# Designing an antibody Fv against ribosomal protein uS19c

The site on small ribosomal subunit protein uS19c poses a problem of mixed chemistry. Aliphatic and aromatic side chains lie exposed among glutamates and an arginine, so an antibody must cover nonpolar surface while accommodating charges of both signs.

Target sequence: MTRSLGKGPFVANHLLKEIEILNFGGSEEVVVTWSRASTIVPVMIGHTIAIHNGREHLPIYITDRMVGHKLGEFAPTRTFRGHARNDKKSRR

Starting Fv: VH: EVTLKESGPALVKPTQTLTLTCTFSGFSLSTRGIAVGWIRQPPGKALEWLANILSSDTKYYNPSLKNRLTISKDTSKNQVVLTMTNMDPVDTATYYCARLHSVNLDVWGQGTMVTVSS VL: DIQMTQSPSSLSASVGDRVTITCLASEDIYGDLAWYQQKPGKAPKLLIYAADTLESGVPSRFSGSGSGTDYTLTISSLQPEDFATYYCQQTLILLFTFGGGTKVEIK

All structures here are computed, as is every verdict on how a mutation affects binding; nothing is measured. Numbering is sequential along each chain. Antibody residues are marked heavy or light, and unmarked residues belong to the target. Each variant is compared with the parent sequence, the best design up to that point.

## 1. Heavy S55H + light I29E + light Y30Q + light I93F

In the starting design, light Tyr30 lies against Phe74 and hydrogen-bonds to Arg65 through its backbone, while light Ile93 rests on Ile60. Heavy Ser55 grazes Glu28, and light Ile29 has no stable target contact. The variant ranks lower and yields no reliable binding pose. Losing the tyrosine ring or placing a charge at a nonpolar position may contribute, but the mutations cannot be separated.

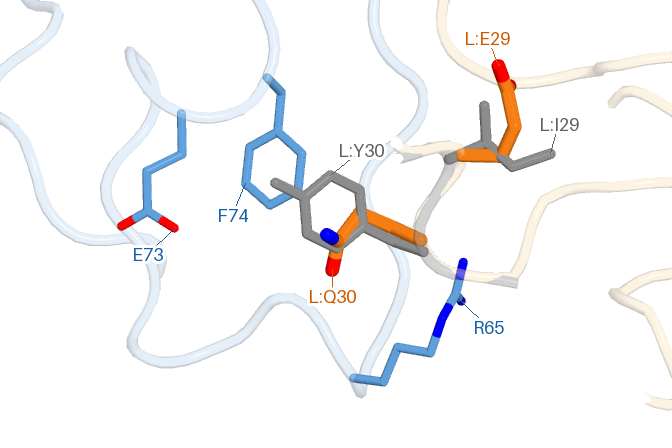
Light Y30Q + light I29E are overlaid on the parent's pose, with old side chains in gray, new ones in orange, and target Arg65, Glu73 and Phe74 in blue. Throughout, dashed lines are the polar contacts of just the one model drawn; the description keeps to bonds found in a majority of the models.

## 2. Heavy S55M + light D32S + light I93L + light L95I

Of the replaced residues, only light Ile93 packs firmly, against Ile60. Heavy Ser55 brushes Glu28, light Leu95 brushes Leu58, and light Asp32 skirts Tyr61, Thr63 and Met66. This combination is predicted to bind worse. Its placement on the target is uncertain, so the contacts offer no explanation.

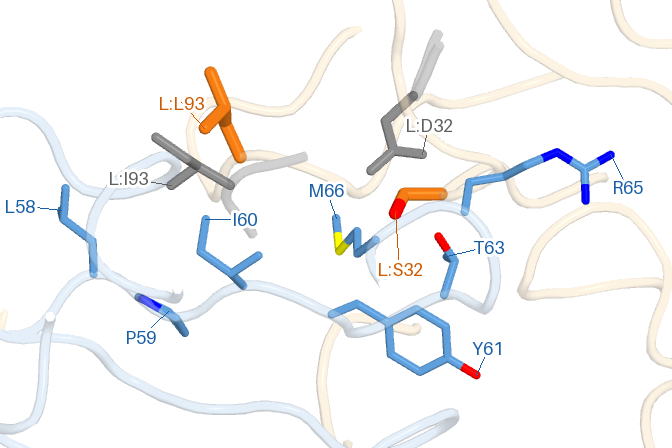
Light I93L + light D32S are shown with target residues including Ile60, Tyr61, Arg65 and Met66.

## 3. Light Y30V

Valine replaces light Tyr30, which touches Phe74 and makes a backbone hydrogen bond to Arg65. The ranking is essentially unchanged, and the parent sequence stays. Light Val30 loses the hydrogen bond but still meets Phe74, suggesting that a smaller nonpolar side chain suffices in this background.

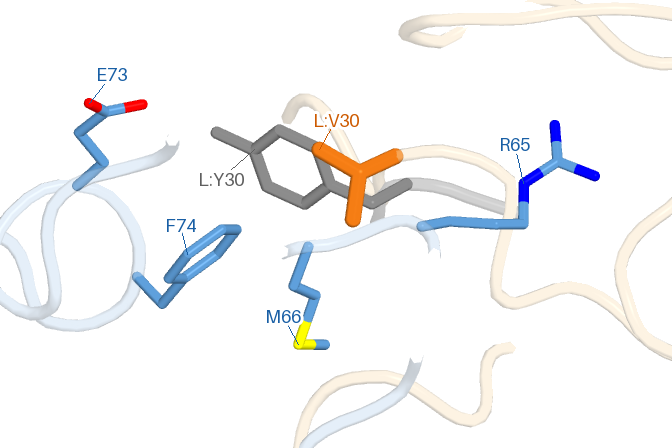
Light Y30V is shown with target Arg65, Met66, Glu73 and Phe74.

## 4. Heavy Y60V

This mutation removes the ring of heavy Tyr60, which extends from CDR-H2 onto Val30 and Pro59. The variant ranks lower. No dependable pose emerges, but aromatic rings often stack well on proline, and valine probably offers too little surface to substitute.

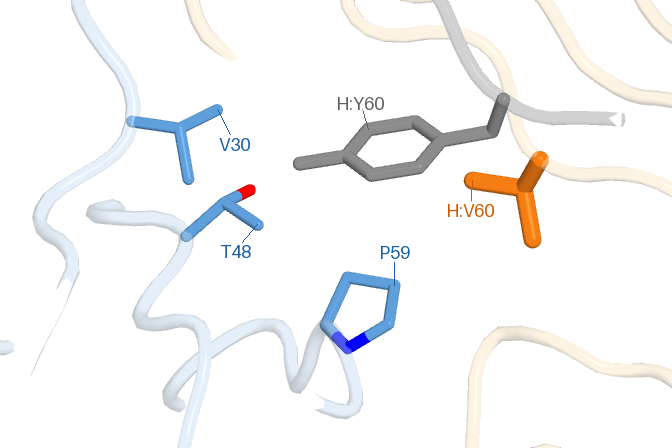
Heavy Y60V is shown with target Val30, Thr48 and Pro59.

## 5. Heavy T58S + light I29L

Heavy Thr58 in CDR-H2 sits against Val30, whereas light Ile29 in CDR-L1 makes no lasting target contact. The pair is predicted to bind better and enters the parent sequence. Heavy Ser58 only grazes Val30, light Leu29 remains out of contact, and light Leu94 loses its packing against Thr48. These contacts do not explain the gain, which may reflect loop conformation.

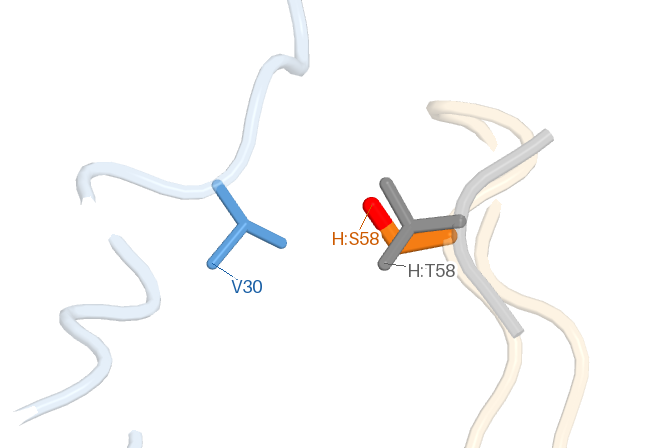
Heavy T58S is shown with target Val30.

## 6. Heavy T31A + heavy A35I + heavy H101E + light G31D

The heavy positions, in CDR-H1 and CDR-H3, have no consistent target contact, and light Gly31 just reaches Arg65. The variant ranks higher, so all four mutations are carried forward. The heavy residues stay off the target, and light Asp31 touches Arg65 only marginally. Added negative charge near the arginine could help, as could indirect changes in the heavy loops.

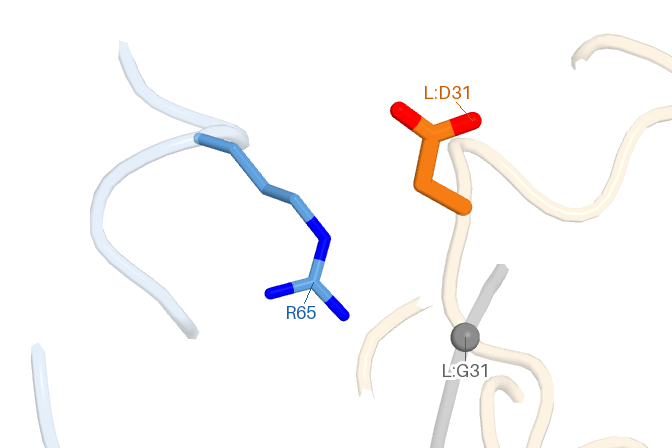
Light G31D is shown with target Arg65.

## 7. Light L92Y

Tyrosine replaces light Leu92, a CDR-L3 residue nestled against Ile60 and Phe74. Predicted binding is far worse, and the complex cannot be placed reliably. A long, rigid ring with a polar tip probably fits poorly in this nonpolar space.

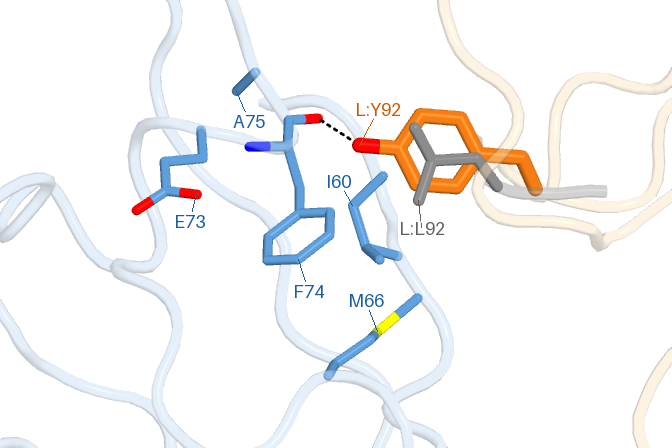
Light L92Y is shown with target Ile60, Met66, Glu73, Phe74 and Ala75.

## 8. Heavy S102A + light D31G

Heavy Ser102 in CDR-H3 lies against Tyr61, and light Asp31, here returned to glycine, brushes Arg65. The variant ranks about level with the parent sequence and is not adopted. Heavy Ala102 keeps the Tyr61 contact, suggesting that the hydroxyl is dispensable. Arg65 loses a salt bridge with light Asp32 but gains a hydrogen bond to the backbone of light Ala50, and these changes may offset each other.

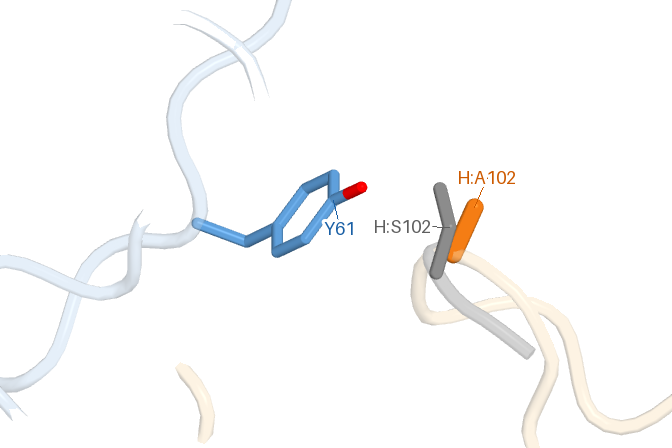
Heavy S102A is shown with target Tyr61.

## 9. Heavy D106A

Alanine removes the charge of heavy Asp106, which sits at the base of CDR-H3 without steadily touching the target. This variant ranks higher and becomes the parent sequence. Heavy Ala106 gains no contact, and heavy Ser102 loosens from Tyr61. The benefit is presumably indirect, through loop shape or overall charge.

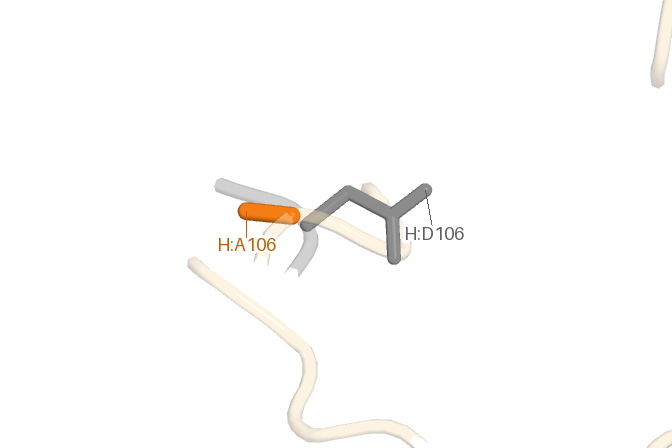
Heavy D106A is shown with no target residue close enough to draw.

## 10. Heavy Y60V

The valine mutation recurs in the updated parent sequence, where heavy Tyr60 rests on Pro59. It ranks far lower. Heavy Val60 still touches Pro59, so contact alone appears insufficient, and some feature of tyrosine, such as its broad ring or its hydroxyl, probably matters.

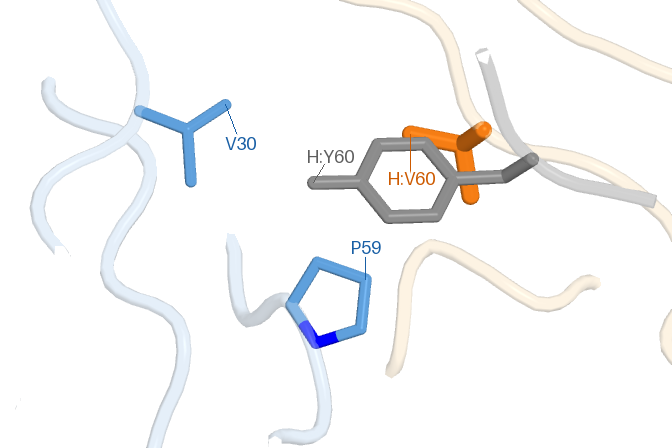
Heavy Y60V is shown with target Val30 and Pro59.

## 11. Heavy S55N + heavy S58Y + heavy S102W + heavy V103I

Heavy Ser55 now hydrogen-bonds to Glu28, and heavy Ser58 grazes Val30. At Tyr61, heavy Val103 packs closely and heavy Ser102 only loosely. The variant is predicted to bind far worse and has no trustworthy pose. Every mutation enlarges a side chain, making crowding plausible, although none can be blamed individually.

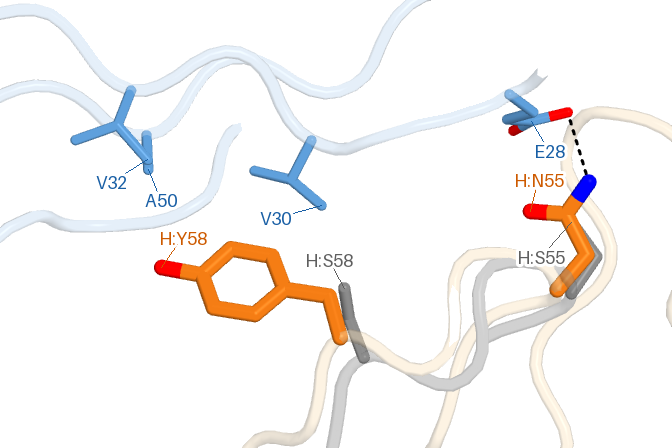
Heavy S58Y + heavy S55N are shown with target Glu28, Val30, Val32 and Ala50.

## 12. Light Y30R + light L94V

Light Tyr30 now lies against His69 and Phe74 and hydrogen-bonds to Glu73 and Arg65. Light Leu94 rests on Pro59, with a hydrogen bond joining their backbones. The pair ranks far lower, leaving the pose unresolved. Arginine may be unwelcome near Arg65, or the β-branched valine may disturb the backbone pairing. Given the earlier tolerance of light Y30V, ring loss alone may not be the cause.

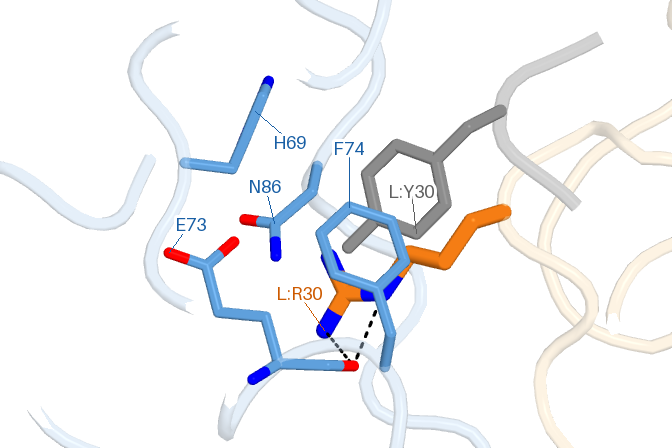
Light Y30R is shown with target His69, Glu73, Phe74 and Asn86.

## 13. Heavy Y60F + light I93W

Heavy Tyr60, on Pro59, loses its hydroxyl, while light Ile93, on Leu58 and Ile60, becomes much larger. The result is a far lower rank. Both positions keep their contacts, and light Trp93 also reaches Pro76 and hydrogen-bonds to the Phe74 backbone. However, the pose shifts and heavy Arg32 loses its hold on Gly26. The indole may win local contacts at the expense of overall fit, though the missing hydroxyl could also contribute.

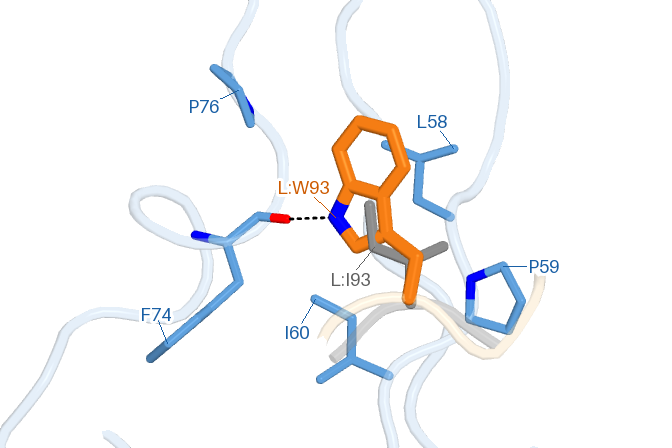
Light I93W is shown with target Leu58, Pro59, Ile60, Phe74 and Pro76.

## 14. Heavy R32K + heavy L100S

Heavy Arg32 in CDR-H1 lies along Gly26 and Glu28, hydrogen-bonding to the former's backbone and forming a salt bridge with the latter. Heavy Leu100 has no stable target contact. The variant is predicted to bind better, and both mutations are kept. Heavy Lys32 retains the Gly26 hydrogen bond and Glu28 packing but not the salt bridge, and light Ile93 stops packing against Leu58. These losses leave the gain unexplained; heavy Ser100 may act through the shape of CDR-H3.

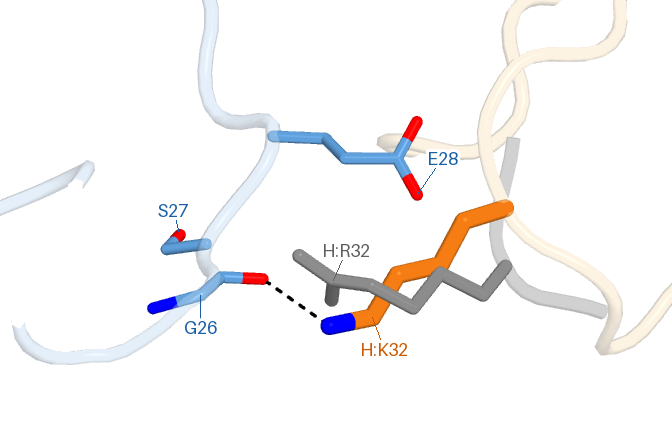
Heavy R32K is shown with target Gly26, Ser27 and Glu28.

## 15. Heavy L54N + light L95D

Polar residues replace heavy Leu54, which skims Val30 and Thr48, and light Leu95, which sits against Pro59. The variant ranks far lower, with no convincing pose. A likely reason is the cost of stripping water from polar groups, especially a carboxylate, against a largely nonpolar surface.

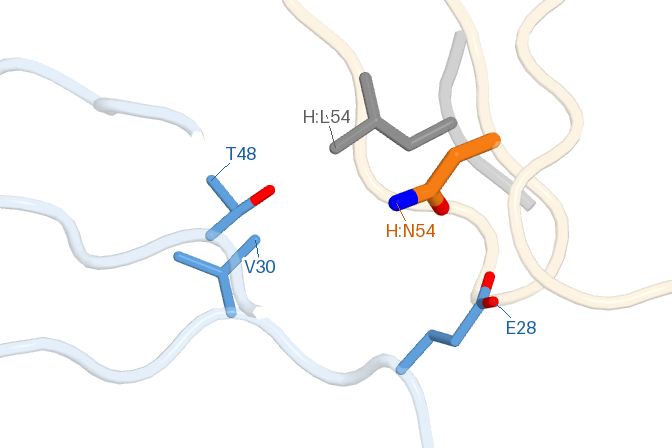
Heavy L54N is shown with target Glu28, Val30 and Thr48.

## 16. Heavy S55K + light D32W

Heavy Ser55 hydrogen-bonds to Glu28, and light Asp32 forms a salt bridge with Arg65. With both replaced, the Fv is predicted to bind far worse. Heavy Lys55 touches Glu28 without forming a salt bridge, and light Trp32 lies on Thr63 and Met66. Heavy Lys32 also loses its bond to Gly26, and light Tyr30 its contacts with His69 and Glu73. The added bulk apparently fails to repay the lost polar interactions.

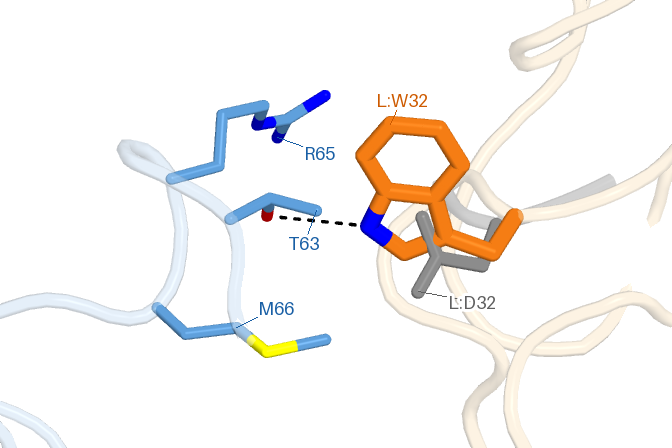
Light D32W is shown with target Thr63, Arg65 and Met66.

## The final design and what the target favors

The best design is variant 14, which ranks far higher than the start and has a confidently predicted interface. It carries heavy T31A + R32K + A35I + T58S + L100S + H101E + D106A and light I29L + G31D.

Final Fv: VH: EVTLKESGPALVKPTQTLTLTCTFSGFSLSAKGIIVGWIRQPPGKALEWLANILSSDSKYYNPSLKNRLTISKDTSKNQVVLTMTNMDPVDTATYYCARSESVNLAVWGQGTMVTVSS VL: DIQMTQSPSSLSASVGDRVTITCLASEDLYDDLAWYQQKPGKAPKLLIYAADTLESGVPSRFSGSGSGTDYTLTISSLQPEDFATYYCQQTLILLFTFGGGTKVEIK

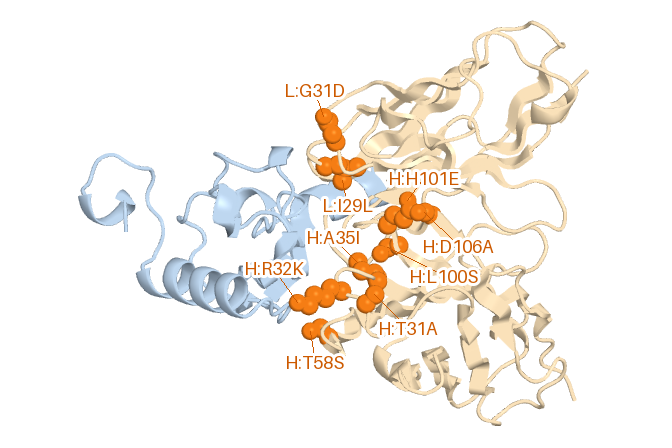
The final complex is shown with the target in pale blue, the antibody in pale orange, and side chains that differ from the start as orange spheres.

The predictions favor a nonpolar center built on medium-sized aliphatic side chains in CDR-L3. Light Leu92 and light Ile93 cover Ile60, with the leucine also reaching Phe74. Light Leu94 and light Leu95 meet Pro59, the former adding a backbone hydrogen bond. Tyrosine is preferred at heavy position 60, also on Pro59, and heavy Val103 covers Tyr61.

Around this center, the models favor matched polar groups. Heavy Lys32 bonds to the Gly26 backbone, heavy Ser55 and the backbone of heavy Gly33 bond to Glu28, and acidic light Asp32 pairs with Arg65. Light position 30 suits a side chain that can pack against Phe74, either tyrosine or, in the starting background, valine.

Predicted gains come from variants that combine modest changes at the rim with mutations outside the contact surface, or that alter only the latter. The predictions argue most directly against tyrosine at light position 92 and valine at heavy position 60. Less directly, because the mutations come in combination, they disfavor aromatic residues at light position 93, charge against Pro59, and bulky replacements for the small polar partners of Glu28 and Arg65.